The target is a PadR N-terminal domain-containing transcription regulator from the Parcubacteria group.

Target sequence: MNNDHTPLTPAVFHILLALSSEERHGYDIMKQVAKDSNNSVTMGPGTLYGSIKRMIDSGLITEVGTKLGENNKERIYYRLTAKGRKQLGAEINRYSAVVKMVKKSAPQFS

Starting nanobody, numbered sequentially along the chain: DVQLQESGGGLVQAGGSLRLSCAASGSIDSLFSMGWWRQAPGKEREFVARIIGSSHRRLADSVKGRFTISIDSAENTLALQMNRLKPEDTAVYYCFALKTDNYWGQGTQVTVSS

Structure prediction before any mutation:
Amino acid sequence: MNNDHTPLTPAVFHILLALSSEERHGYDIMKQVAKDSNNSVTMGPGTLYGSIKRMIDSGLITEVGTKLGENNKERIYYRLTAKGRKQLGAEINRYSAVVKMVKKSAPQFS
Amino acid sequence: DVQLQESGGGLVQAGGSLRLSCAASGSIDSLFSMGWWRQAPGKEREFVARIIGSSHRRLADSVKGRFTISIDSAENTLALQMNRLKPEDTAVYYCFALKTDNYWGQGTQVTVSS
């Protein structure tokens, strides 16, 4: 349900951000989301996979490879699509505009 | 826990077809992904095909154009249609599923004679 004008949920935003620097598998995404948000956004495997499924359906991310690890655990790797990069950029710009406005008109919050 | 049961394996001549099925103990709609891996004697288990959700499919390069993966929601099964089989497709085929952890079936033998 994500288009260029609709704000992203915290989970979607942070998954896109985690994938902006490199391809990652699910566990790495969870770790990076927690790190990037200073633990203010955390997610368990169920929430992560639900978000990834919806984001793939929306065309924001795609799977790019798989590896079978120890104990036959499958590691699926993901990357941003062009649409995902554009939506991440738009959301970053939206936050930047809010911060700029606060510094100008409500500096007691900056 | 998810329990997986494969069927449809057997012996077939090169150029022939087989259809593998995998029945899941819970609703397939609750799974993140299902798929197939295979293992030939003396080799590592290798990826064959995966479906994520209802429509996102990936197949290994070695089987593209010959194999098709699908879900039958009414029967609660995953299927692998294997056409134009080659002797190098001979392997034990394993169904797998991902919910929050990985689940594997016991495997079904596919033997392709020349």

All structures and binding changes described here are computational predictions, not experimental observations.

## Candidate 1: positions 96 and 102

In the binder's CDR3, F96 packs against target E74, while N102 lies against target K73 and hydrogen-bonds to the E74 backbone. What does F96→H + N102→Q do?

Prediction: The modelled interface improves, and this becomes the parent, the design that further mutations build on. H96 keeps the packing and adds a hydrogen bond to E74. Q102 keeps the old contacts and also packs against E74. Polar partners plausibly suit this glutamate, though neither mutation can be credited alone.

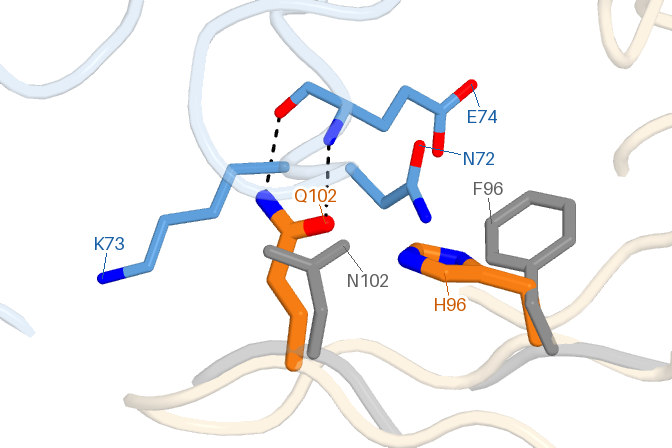
F96→H + N102→Q near target N72, K73 and E74, with old side chains gray, new ones orange and target residues blue. Here and below, any dashes link polar atoms that lie close in one sampled model; the discussion ignores those that don't recur across predictions.

## Candidate 2: position 98

Binder L98, in CDR3, rests against Y49 on a target helix. How does L98→T fare?

Prediction: Predicted affinity is much lower, and no reliable pose emerges. Threonine is shorter and more polar, so it probably covers the aromatic ring poorly. The parent stays.

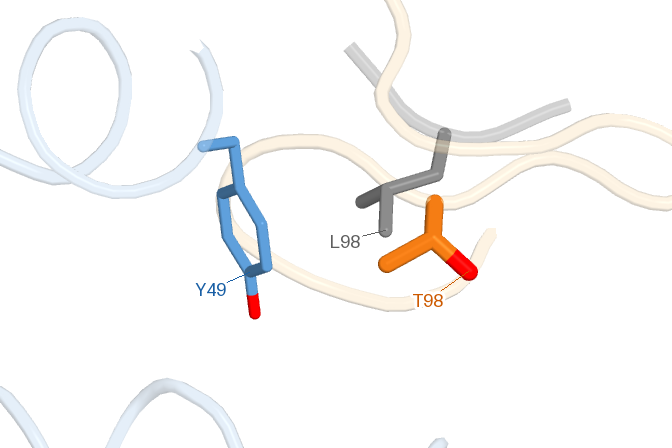
L98→T beside target Y49.

## Candidate 3: position 50

In CDR2, binder R50 forms salt bridges with target E63 and E74, hydrogen-bonds to T66 and packs against T66 and I76. What follows from R50→G?

Prediction: The modelled interaction gets far weaker, with no dependable placement on the target. Glycine has no side chain, so the acidic strand surface presumably loses an important partner.

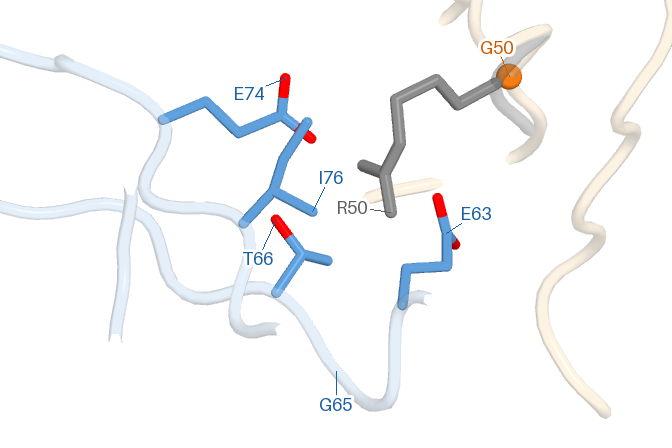
R50→G laid onto the parent's pose, with target E63, G65, T66, E74 and I76.

## Candidate 4: positions 53 and 100

Binder G53 in CDR2 grazes target K53, and binder T100 in CDR3 packs against target P45. What is the effect of G53→P + T100→P?

Prediction: The modelled interface deteriorates sharply, leaving the pose uncertain. Proline restricts the backbone and could distort either loop, but the two effects cannot be separated.

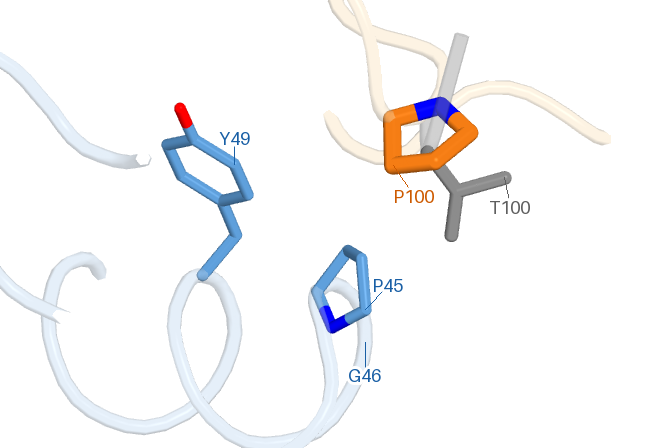
T100→P near target P45, G46 and Y49.

## Candidate 5: position 50

The parent's R50 still pairs with target E63 and E74. What happens with R50→E?

Prediction: Predicted affinity falls steeply, and the complex cannot be placed with confidence. Glutamate would probably repel both acids. Since glycine also fares badly, losing arginine's interactions may be damaging enough by itself.

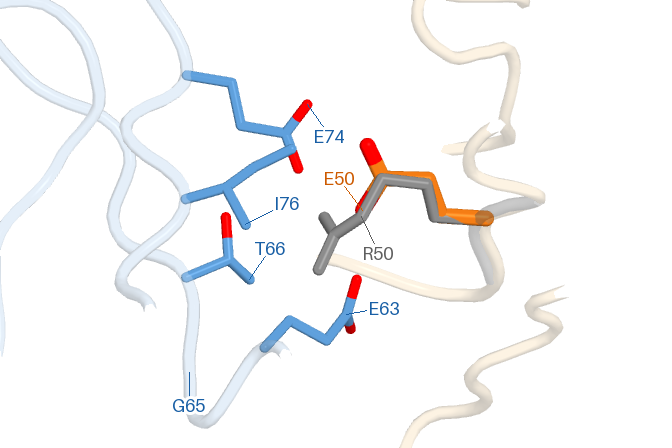
R50→E laid onto the parent's pose, with target E63, G65, T66, E74 and I76.

## Candidate 6: position 33

Binder S33, in CDR1, makes only faint contact with target I76. Does S33→A matter?

Prediction: The modelled interaction gets stronger, and the mutation is carried forward. A33 has no consistent target contact, so the contacts do not explain the gain. Removing a hydroxyl near a hydrophobic residue may help.

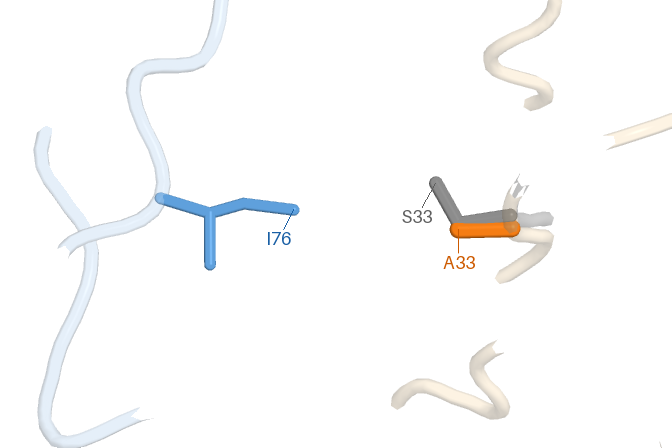
S33→A near target I76.

## Candidate 7: position 98

Binder L98 lies against target Y49. What does the isomeric swap L98→I do?

Prediction: Predicted affinity is higher, making this the new parent. I98 packs against the same tyrosine. Isoleucine keeps leucine's hydrophobic bulk, which threonine lacks, and its earlier branch may fit the site better.

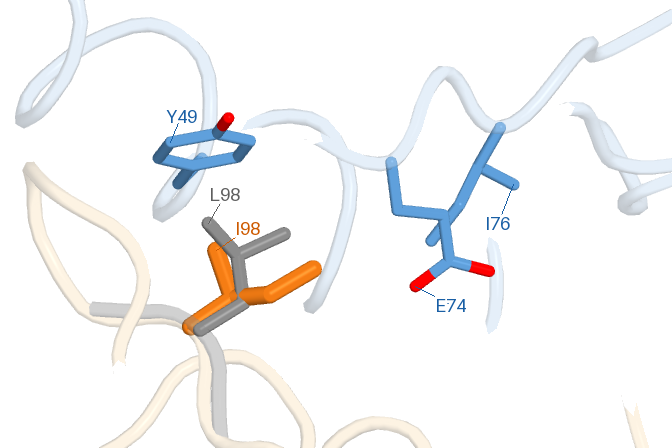
L98→I with target Y49, E74 and I76.

## Candidate 8: position 28

Binder I28, in CDR1, has no lasting contact with the target. How does I28→V compare?

Prediction: The modelled interface is essentially unchanged, and the parent stays. V28 makes no steady contact either, so the missing methyl group probably matters little.

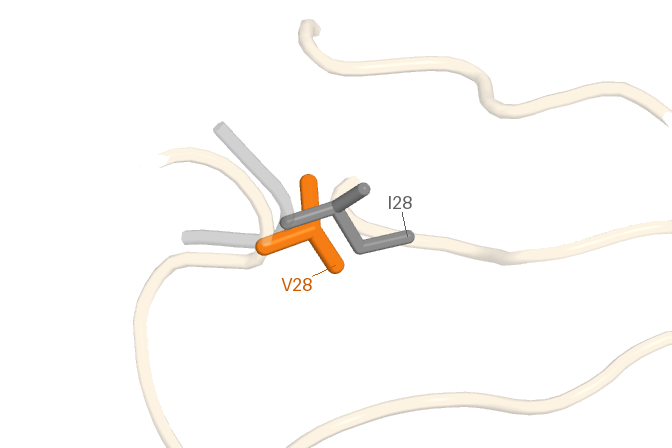
I28→V, with no target residue close enough to draw.

## Candidate 9: positions 98 and 102

Binder I98 packs against target Y49, while Q102 packs against target K73 and E74 and hydrogen-bonds to the E74 backbone. What comes of I98→L + Q102→N?

Prediction: The modelled interaction gets weaker, so neither reversion is kept. L98 only brushes Y49 and I76. N102 keeps the backbone bond and the K73 contact but stops packing against E74, and binder D101 loses a salt bridge to K73. Candidate 7 suggests that leucine accounts for some of the loss, while asparagine's share is unknown.

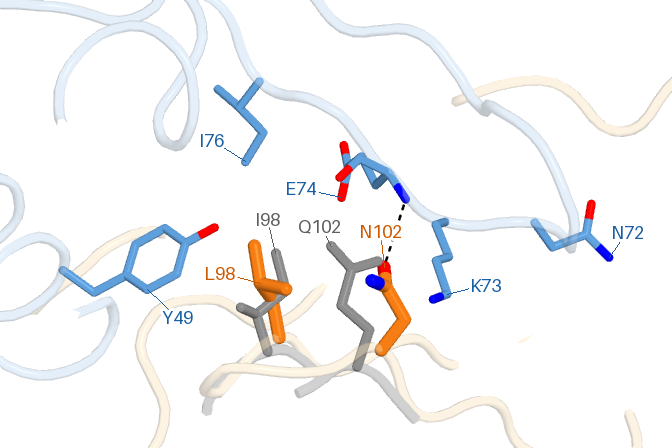
I98→L + Q102→N with target Y49, N72, K73, E74 and I76.

## Candidate 10: positions 98 and 101

In the parent's CDR3, I98 contacts target Y49, and D101 forms a salt bridge with target K73. What does I98→V + D101→Y do?

Prediction: Predicted affinity is far lower. V98 still packs against Y49, but Y101 finds no steady partner. The lost charge pair is a plausible cause, although the smaller valine may also contribute.

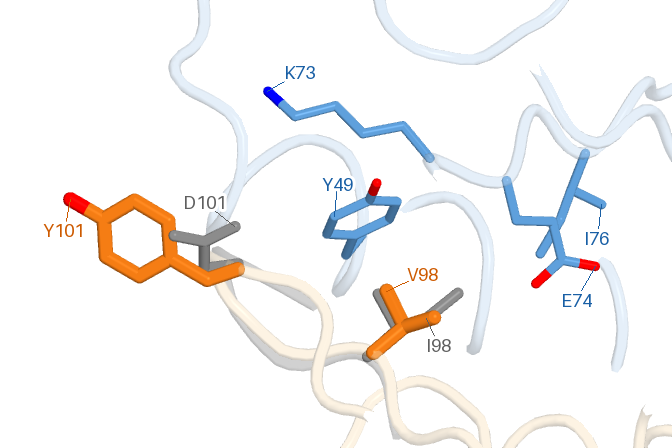
I98→V + D101→Y with target Y49, K73, E74 and I76.

## Candidate 11: position 55

Binder S55, in CDR2, lightly touches target D57. What is the result of S55→K?

Prediction: Predicted affinity stays about level, and the mutation is not kept. K55 packs against D57 without forming a salt bridge. Opposite charges at a presumably exposed edge need not add much.

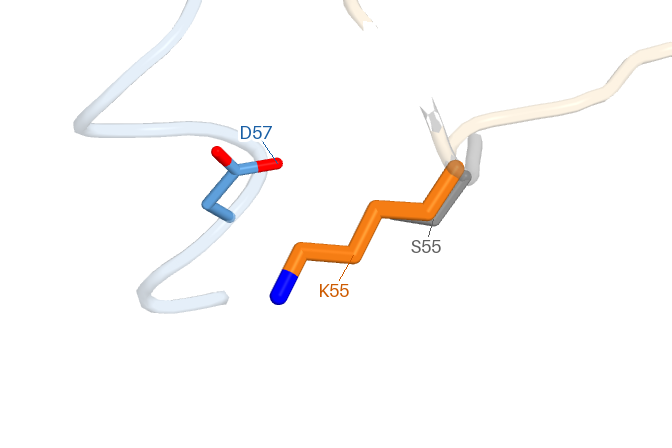
S55→K beside target D57.

## Candidate 12: position 29

Binder D29, in CDR1, just reaches target K53. How does D29→S fare?

Prediction: The modelled interaction is about as strong as before, and the parent stays. The S29 backbone hydrogen-bonds to K53, perhaps offsetting a weak attraction lost with the aspartate.

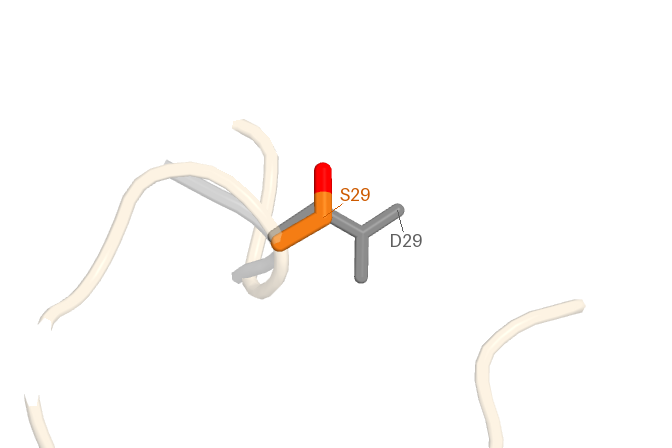
D29→S, with no target residue near enough to show.

## Candidate 13: position 31

Binder L31, also in CDR1, makes marginal contact with target K53. What follows from L31→R?

Prediction: The modelled interface deteriorates greatly, and no trustworthy pose is found. So faint a contact does not explain the loss. Arginine may repel the lysine, or leucine may support the loop's shape.

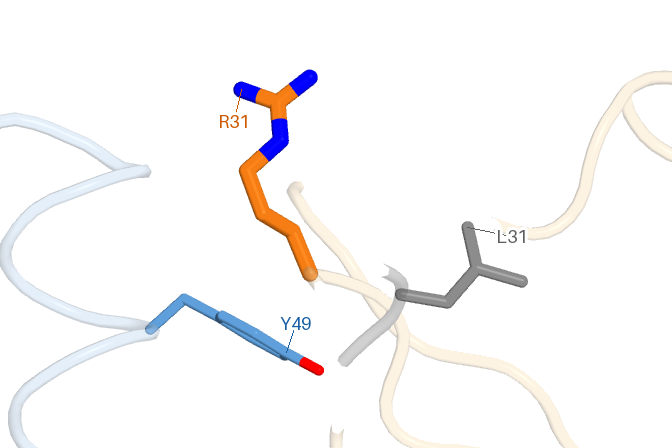
L31→R near target Y49.

## Candidate 14: positions 29 and 54

Binder D29 skims target K53, while S54 in CDR2 has no steady target contact. What happens with D29→S + S54→D?

Prediction: Predicted affinity hardly moves, and neither mutation is kept. S29 only grazes K53 this time, and D54 gains no partner. Since D29→S alone is neutral, S54→D appears neutral too.

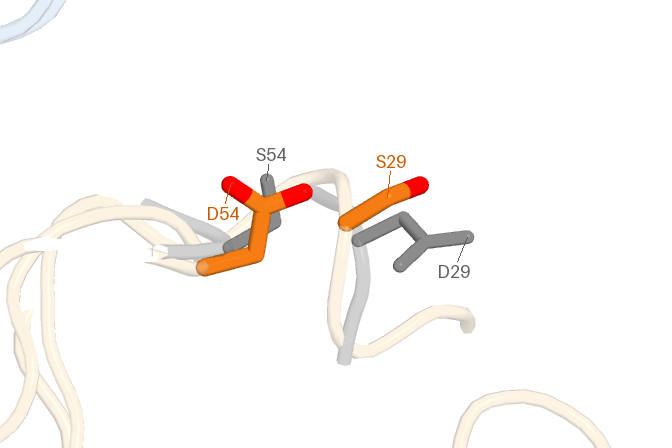
D29→S + S54→D, with no target residue close enough to draw.

## Candidate 15: position 55

The parent's S55 brushes target D57. Does S55→T make a difference?

Prediction: The modelled interface holds steady, so the parent stays. T55 touches D57 just as lightly. Together with the lysine result, this suggests a tolerant position.

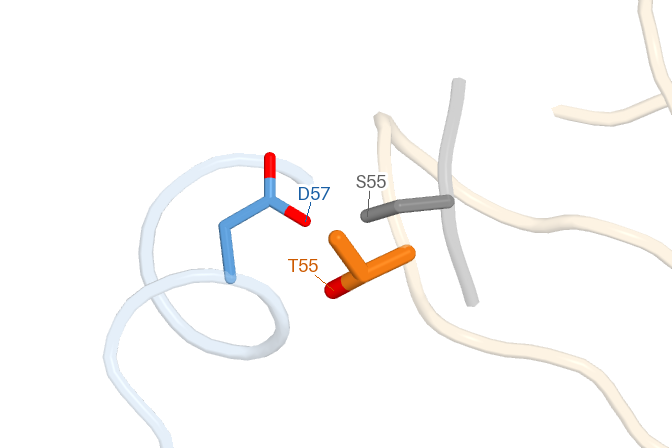
S55→T beside target D57.

## Candidate 16: position 32

Binder F32, in CDR1, packs against Y49, I52 and K53 on the target helix. What does F32→V do?

Prediction: The modelled interaction gets much weaker. V32 reaches only Y49. Binder I98 shifts from Y49 to target I76, binder H56 loses target E63, and binder I52 gains it. Valine seems too small to span the helix surface, letting the surrounding contacts rearrange.

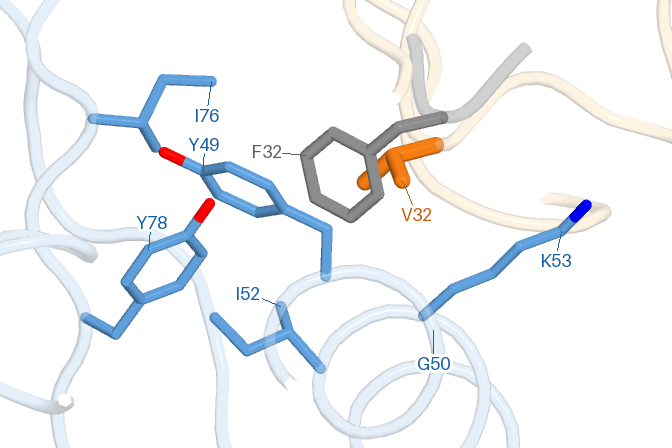
F32→V with target Y49, G50, I52, K53, I76 and Y78.

## Candidate 17: position 53

Binder G53 makes slight contact with target K53. How does G53→Q turn out?

Prediction: Predicted affinity drops sharply, with no convincing pose. The site may lack room for a side chain or need glycine's backbone flexibility. Either would also fit the proline result in candidate 4.

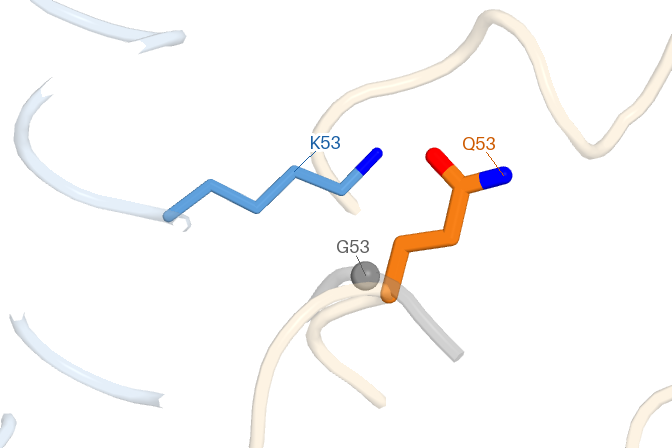
G53→Q laid onto the parent's pose, beside target K53.

## Candidate 18: position 56

Binder H56, in CDR2, packs against target I56 and E63. What is the effect of H56→T?

Prediction: The modelled interface deteriorates. T56 keeps I56 but loses E63, probably because it is too short to reach both helix and strand.

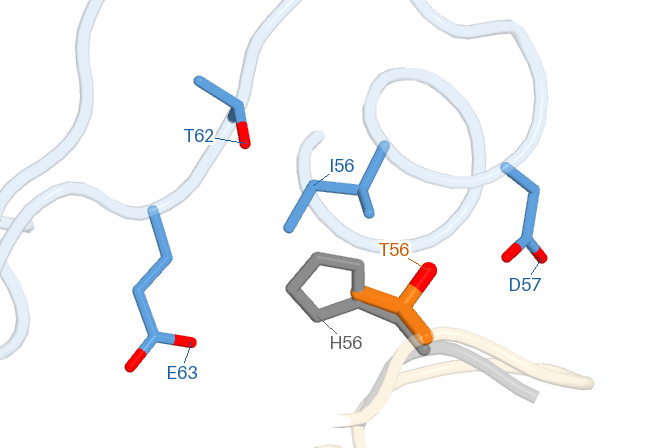
H56→T with target I56, D57, T62 and E63.

## Candidate 19: position 58

Binder R58, in CDR2, packs against target E63 and forms a salt bridge with it. What comes of R58→Y?

Prediction: Predicted affinity is lower, and the parent stays. Y58 retains the packing without the salt bridge, and binder H56 also loses contact with E63. Bulk apparently cannot replace positive charge here.

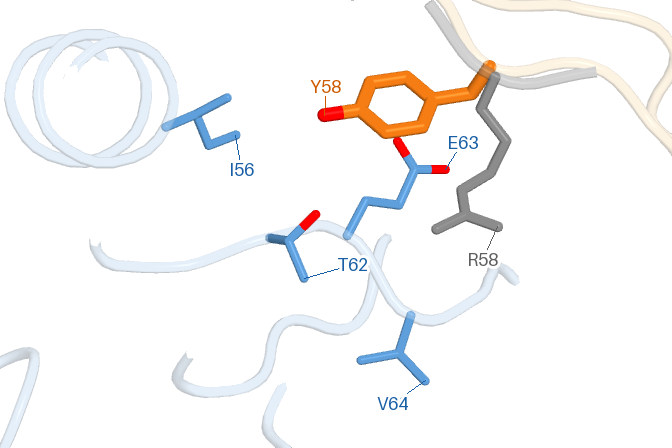
R58→Y with target I56, T62, E63 and V64.

## The final design

Candidate 7 is the best overall, carrying S33→A + F96→H + L98→I + N102→Q. Its predicted affinity is far higher than that of the starting nanobody, and its interface is modelled with moderate confidence.

Final sequence: DVQLQESGGGLVQAGGSLRLSCAASGSIDSLFAMGWWRQAPGKEREFVARIIGSSHRRLADSVKGRFTISIDSAENTLALQMNRLKPEDTAVYYCHAIKTDQYWGQGTQVTVSS

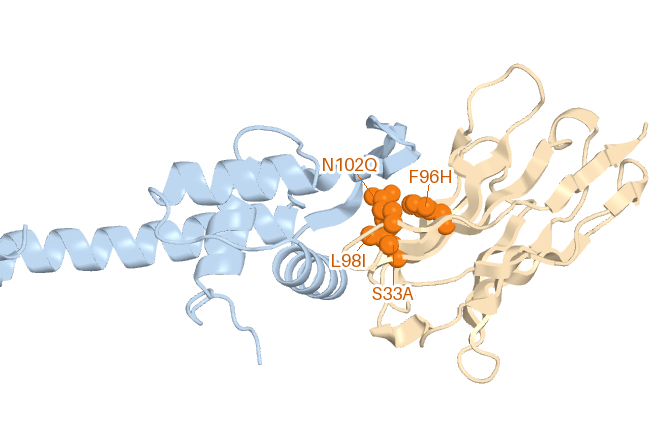
The final complex, with the target pale blue, the binder pale orange and side chains that differ from the start as orange spheres.

## What this target wants

On the target helix, the predictions favor substantial hydrophobic side chains: binder F32 across target Y49, I52 and K53, and binder I98 against Y49. Binder H56 usefully spans target I56 and E63.

On the strands, they favor complementary charges and hydrogen bonds. Binder R50 pairs with target E63 and E74, and R58 with E63. Binder H96 and Q102, tested as a pair, engage E74, while D101 meets target K73, though its contribution is not isolated. Binder framework residues W37, R45, F47 and W104 cover the target stretch around T66, L68, N72 and E74, but their importance is untested.

Elsewhere in the binder, the predictions prefer alanine at 33 and tolerate the mutations tried at 28, 29, 54 and 55. They argue against removing the arginines at 50 and 58, shrinking 32, 56 or 98, and replacing L31 with arginine or G53 with a larger residue, however little those last two appear to touch the target.